Designing a minibinder for the J domain of DnaJ 2

An arginine juts from a helix at the center of this binding site, offering a charged tip for hydrogen bonds and a long stem for nonpolar contact. It belongs to the target, the J domain of chaperone protein DnaJ 2 from Synechocystis sp. All structures and binding effects here are computed rather than measured, and may be mistaken.

Target sequence: NYYQILGVPRNATAEEIKKSFRKLARQYHPDVNPNDKTAEEKFKDINEAYDVLSDETKRRELDSRL

Starting binder, 86 residues: SNEDKLINALKRILKSQIDFYLGPEGIYGEDDDIMDKFLNKYLKDVFDKAGIDADKMTVAEVIDKYSDELDDAIDEYMAEAKARAQ

The two are predicted to dock like this:
Amino acid sequence: NYYQILGVPRNATAEEIKKSFRKLARQYHPDVNPNDKTAEEKFKDINEAYDVLSDETKRRELDSRL
Amino acid sequence: SNEDKLINALKRILKSQIDFYLGPEGIYGEDDDIMDKFLNKYLKDVFDKAGIDADKMTVAEVIDKYSDELDDAIDEYMAEAKARAQ
């Protein structure tokens, strides 16, 4: 669940999604977490979640399936 | 200095975030020297105002404690970049 990955509620605003994404992307950034495979996976998941949730069309499609 | 090392590490992370956002906002051709100088100045001001002791904090600790200030740096840069793109 992309909302759970970003730690935001399903009714989160675009601004809340953006702020959570920025914070998590910094926390799991490869420069802060060198040689950490778990952090690398989280970083990829966070980017994927934001790709969907930051795009209004993709988000609407995701929400229609819930 | 330790402050320079922290600022350089933070700057690299923030540059990668800004680069990620510029394309989707339709902003191209930004001068890396302008971005670098902006972030150096902004981050030094954050460290001074918050009283950050670079000898006692890691990059991870600064990110954890000062995420709002780092978001503000990105937002301020993006606002200036949008103005330049007009």
């Amino acid at each position: 669940n992309y909302y759970q990955i970003l730690g935001v509620p399903r009714n989160a605003t675009a601004e809340e999604i953006k702020k959570s994404f920025r914070k998590l992307a910094r926390q799991y950034h490869p420069d802060v977490n060198p040689n950490d495979k778990t952090a690398e996976e989280k970083f990829k998941d966070i980017n994927e979640a934001y790709d969907v949730l930051s795009d209004e069309t993709k988000r609407r499609e995701l929400d229609s399936r819930l | 200095s330790n402050e320079d090392k922290l600022i350089n590490a933070l700057k690299r992370i923030l540059k990668s975030q800004i680069d990620f956002y510029l394309g989707p906002e339709g902003i191209y051709g930004e001068d890396d020297d302008i971005m670098d100088k902006f972030l150096n100045k902004y981050l030094k001001d954050v460290f001074d105002k918050a009283g950050i002791d670079a000898d006692k904090m890691t990059v991870a600790e600064v990110i954890d404690k000062y995420s709002d200030e780092l978001d503000d740096a990105i937002d301020e840069y993006m606002a200036e970049a949008k103005a330049r793109a007009q």

That arginine is the target's R26, and the binder meets it with helices 1 and 3. Every edit is to the binder, and each design builds on the best design so far.

What happens with S16D and A60I, where the serine hydrogen-bonds to the target's H29 and the alanine grazes its V32? The design ranks higher, and both edits are kept. D16 preserves the hydrogen bond, I60 rests against target Q27 and V32, and the binder's V59 now reaches V32 too. Better cover for this loop valine may explain the gain, though neither edit is tested alone.

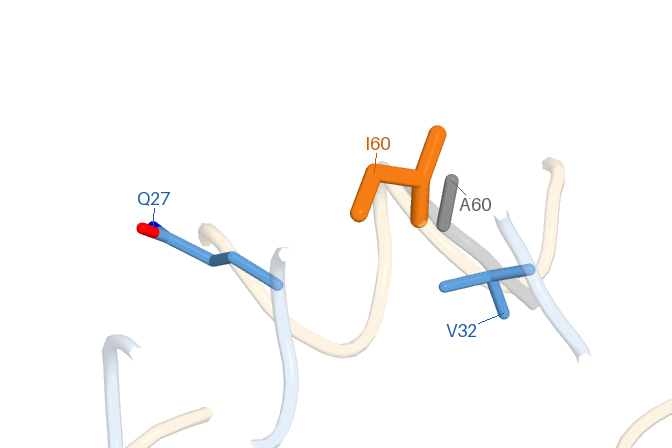
A60I beside target Q27 and V32, with the old side chain gray, the new one orange and target residues blue. Dashes in these pictures mark polar contacts in a single prediction; the text counts only contacts that most of the models share.

How about I63Q and D68Y, replacing an isoleucine against target R26 and an aspartate paired with target K19? Predicted affinity is lower, so both are dropped. Q63 still touches R26, but the K19 salt bridge disappears, as does a backbone hydrogen bond between binder S67 and R26. A polar group may suit the arginine's stem poorly, but either edit could be responsible.

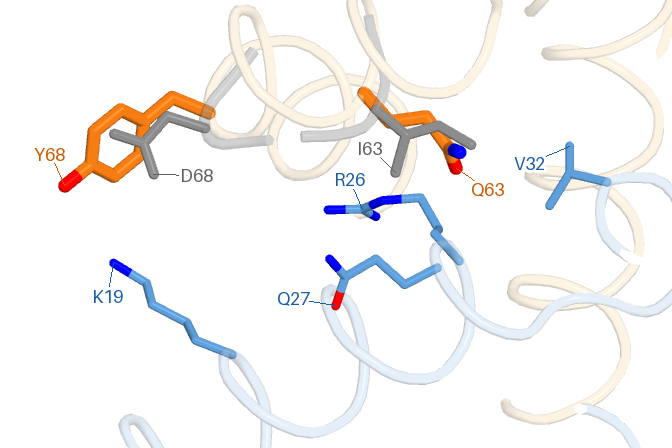
I63Q and D68Y with target K19, R26, Q27 and V32.

Does P24L matter, at a helix 1 proline with no lasting target contact? The result is inferior by the score, and proline stays. Leucine finds no steady partner either, so the contacts do not explain the drop.

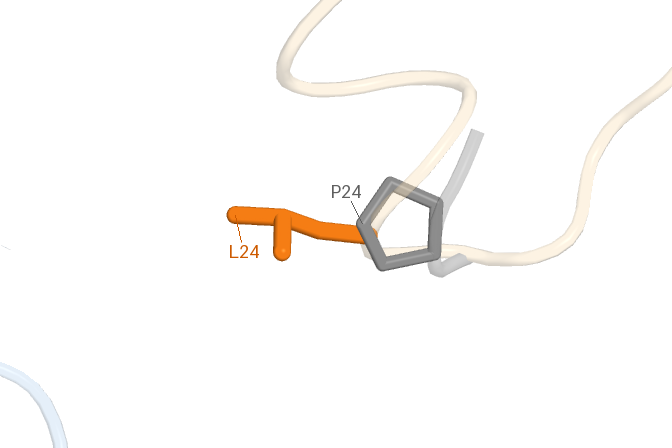
P24L, with no target residue near enough to draw.

What does L14W do to a leucine that only brushes target R26? The design ranks far lower and is discarded. The model cannot place the binder with confidence, perhaps because tryptophan is too bulky for this spot on helix 1.

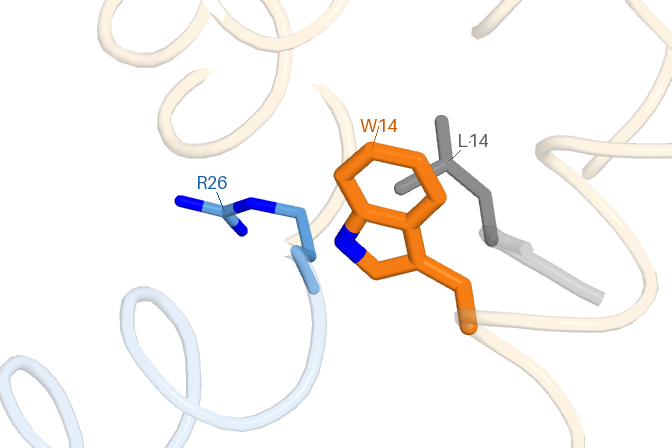
L14W next to target R26.

And Y21E, where the tyrosine lies against target R22 and hydrogen-bonds to it? Predicted affinity is far higher, and the edit is carried forward. E21 forms a salt bridge with R22. A negative charge probably suits this arginine- and lysine-rich helix better than a neutral ring does, even though binder D75 now sits near the like-charged target E15.

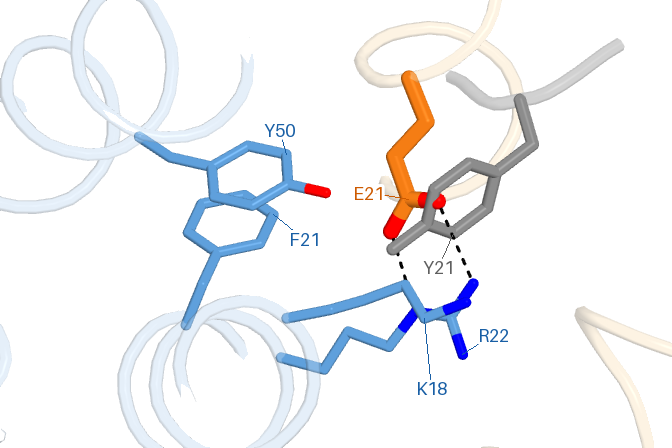
Y21E among target K18, F21, R22 and Y50.

What follows from I13D and S67Q, when the isoleucine touches target R26 and H29, and the serine touches target K23 and hydrogen-bonds to R26? The modelled interface deteriorates sharply, and neither edit stays. Both new residues keep those neighbors, but position 67 loses its backbone hydrogen bond with R26. Burying aspartate in place of a hydrophobic side chain is plausibly costly, though glutamine may contribute.

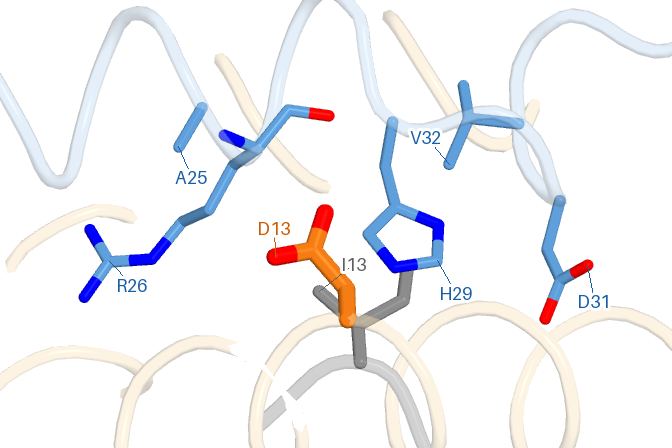
I13D with target A25, R26, H29, D31 and V32.

What about I63L, which reshapes the side chain resting on target R26? The ranking is about the same, so isoleucine remains. Leucine holds that contact and adds target V32, suggesting some freedom of shape here.

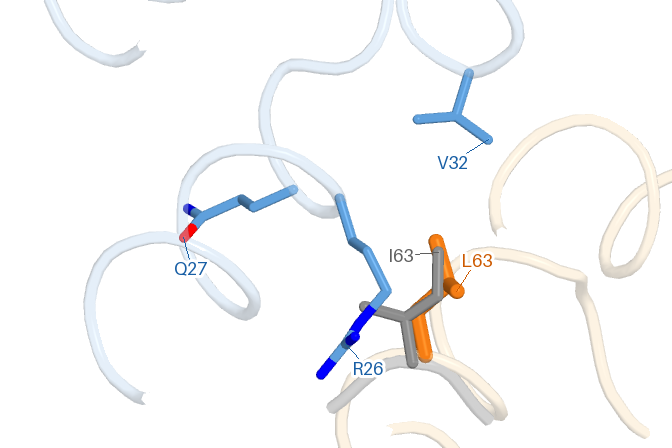
I63L near target R26, Q27 and V32.

How do I13Y and I74R fare, with the first isoleucine against target R26 and H29 and the second against target R22? By the model, the design is far less likely to bind, and it is set aside. There is no reliable pose to inspect. Tyrosine could crowd the center of the site, the new arginine could repel R22, or both.

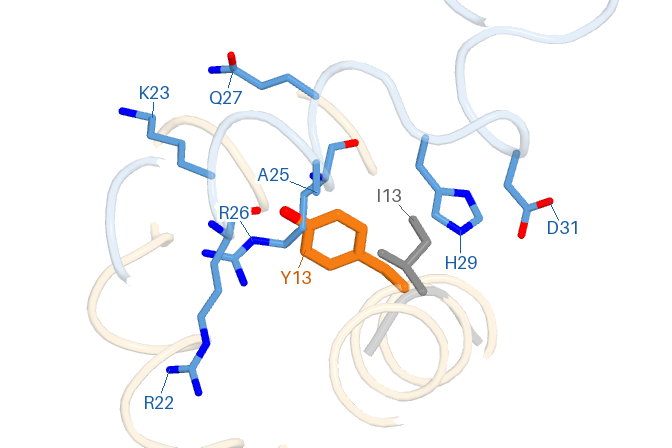
I13Y laid onto the earlier design's pose, with target residues including R22, R26 and H29.

What if I13V and L70A shorten two side chains that touch target R26, the first also touching its H29? The design ranks lower and is not kept. Both smaller residues reach the same partners, presumably less snugly, while binder D16 comes close to the target's D31, another negative charge.

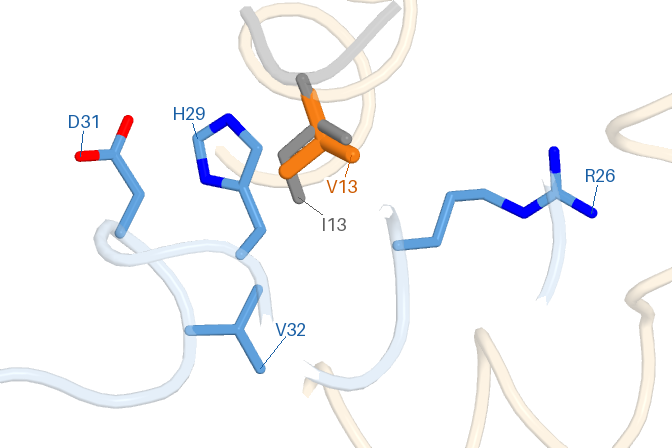
I13V with target R26, H29, D31 and V32.

What comes of D75P, at an aspartate that forms salt bridges with target K18 and R22? Predicted affinity is much lower, so aspartate stays. Proline only skims R22, both bridges vanish, and binder F20 loses contact with target N47. Lacking a backbone amide hydrogen, proline probably disturbs helix 3 as well.

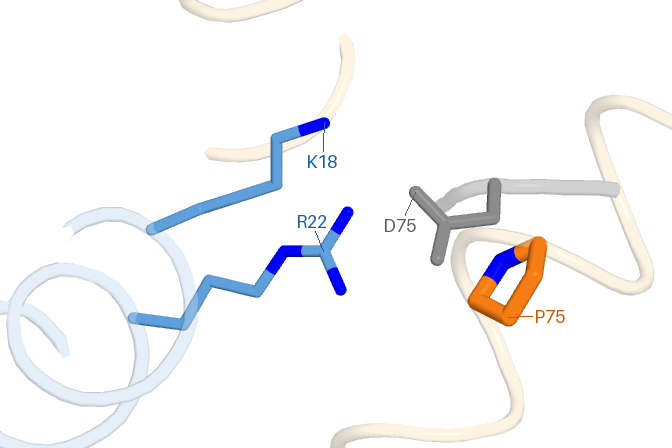
D75P beside target K18 and R22.

How does P24L do now that the binder carries E21, with the proline still lacking a steady partner? This time the modelled interface improves, and the edit joins the best design so far. L24 settles against target Y50, while binder D16 gains contact with target H29 and binder D71 gains a backbone hydrogen bond with target R22. Only Y21E separates the two attempts, so it may have made room or shifted the pose enough for leucine to reach the ring.

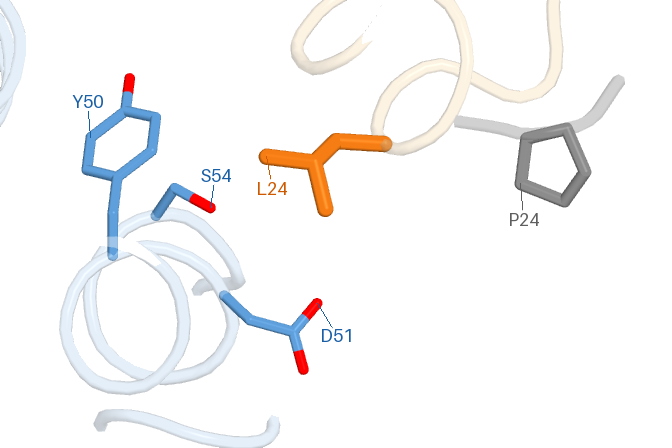
P24L with target Y50, D51 and S54, the old binder laid onto the new pose.

What is the effect of I74Y, at an isoleucine lying along target R22? The design is far inferior by the score and is dropped. Tyrosine still touches R22, but binder D71 loses both its packing and its backbone hydrogen bond with that arginine. The larger ring seems to disrupt its neighbor's fit.

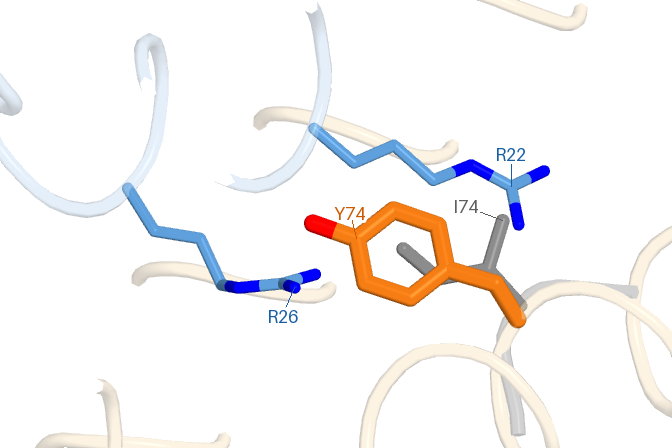
I74Y with target R22 and R26.

Does V59M change anything where the valine meets target V32? Predicted affinity is essentially level, and valine is retained. Methionine makes the same contact, so its extra length apparently adds little.

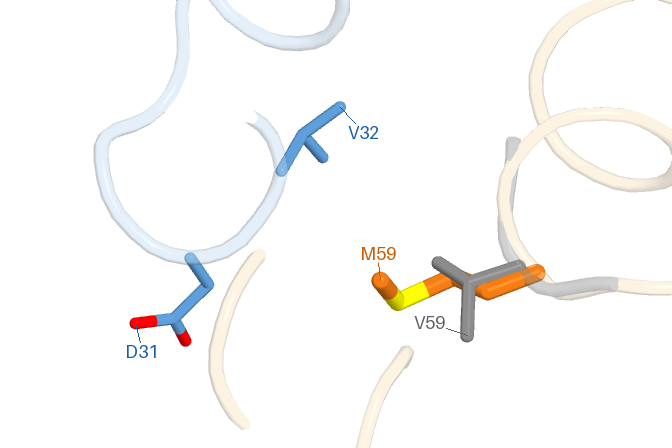
V59M beside target D31 and V32.

What about L70Y and D75Y, replacing a leucine on target R26 and the aspartate bridging to target K18 and R22? The pair ranks far lower and is rejected. Y70 stays on R26, but Y75 has no stable contact, and binder D71 loses its backbone hydrogen bond with R22. The missing salt bridges echo D75P, although added bulk at 70 may also hurt.

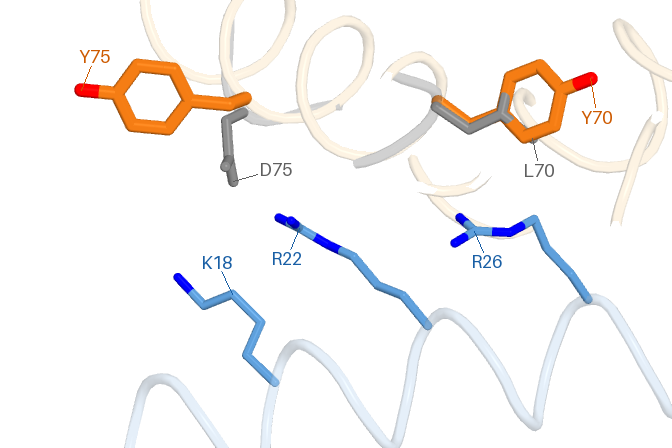
D75Y and L70Y with target K18, R22 and R26.

Where do I63V and D68L lead, given the isoleucine's contact with target R26 and the aspartate's salt bridge to target K19? The design ranks about the same, and the best design so far is unchanged. V63 maintains its contact, while L68 finds no regular partner. The K19 bridge thus looks dispensable, which hints that its loss alone does not explain the drop with I63Q and D68Y.

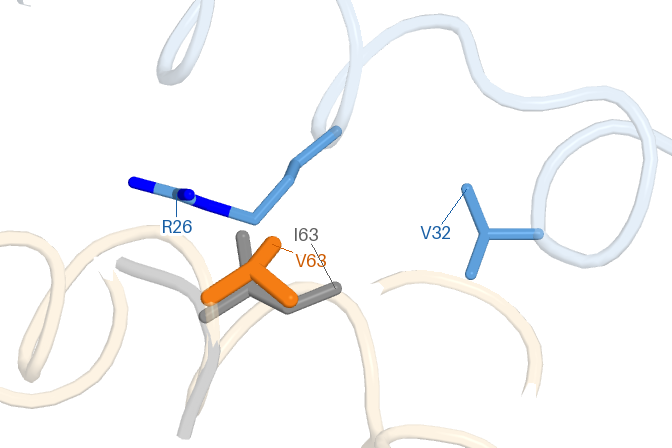
I63V near target R26 and V32.

How does L24F compare with the leucine resting on target Y50? By the model it is less likely to bind, so leucine stays. Phenylalanine touches target S54 instead, and binder D71 trades its packing and backbone hydrogen bond with target R22 for a salt bridge. The rigid ring may not fit where leucine does.

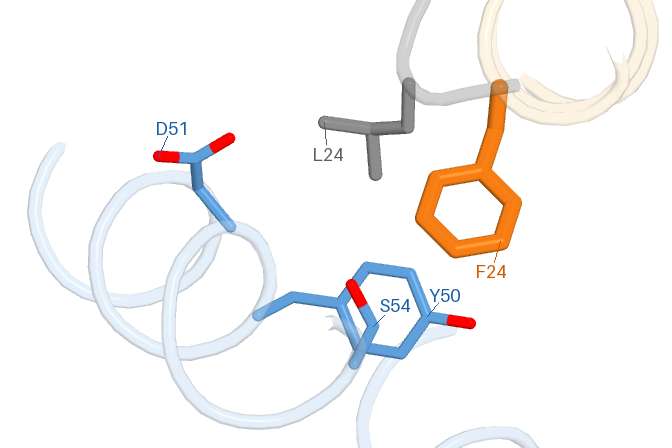
L24F with target Y50, D51 and S54.

What happens with L14E, at the leucine that lightly touches target R26? The modelled interface is about as good as before, and the edit is not adopted. E14 makes a salt bridge with R26, but binder Q17 loses its hydrogen bonds to R26 and the backbone of target R22. The gain and losses appear to cancel.

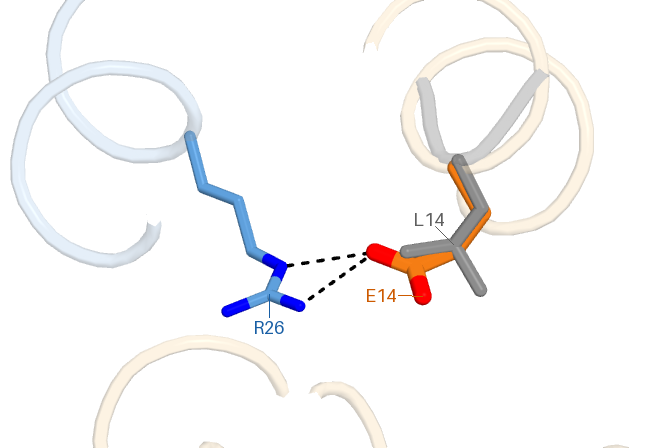
L14E next to target R26.

The best design overall carries S16D, Y21E, P24L and A60I. It ranks far higher than the start, and its interface is predicted with confidence.

Final sequence: SNEDKLINALKRILKDQIDFELGLEGIYGEDDDIMDKFLNKYLKDVFDKAGIDADKMTVIEVIDKYSDELDDAIDEYMAEAKARAQ

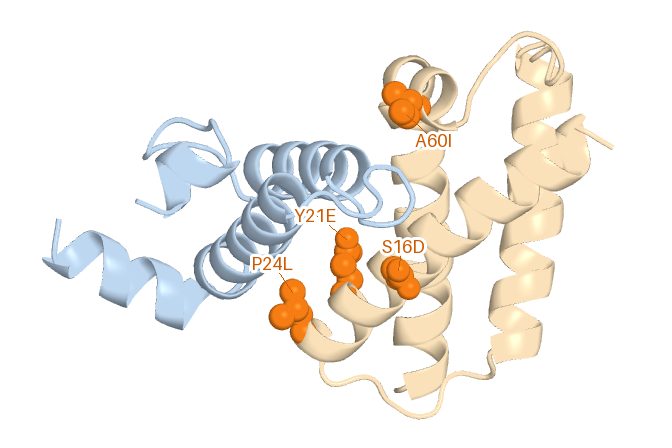
The final complex, with the target pale blue, the binder pale orange and side chains that differ from the start as orange spheres.

The predictions favor a binder that serves both the tips and the stems of the target's arginines. Acidic side chains at binder positions 21, 71 and 75 pair with the basic patch of target K18, R22 and R26, and binder Q17 adds hydrogen bonds. Medium-sized aliphatic residues at 13, 63 and 70 surround R26, and another at 74 lies along R22. Toward the edges, leucine at 24 suits target Y50 when E21 is present, hydrophobic residues at 59 and 60 cover target V32, and binder R12 and D16 engage the target's loop at D31 and H29.

The model tolerates aliphatic swaps at 59 and 63 and seems not to need the charge at 68. It disfavors large rings at 14, 24 and 74, and every design that replaces the binder's I13, L70 or D75 ranks lower, though most of those carry a second edit. New salt bridges look most useful when they leave the neighboring hydrogen bonds intact.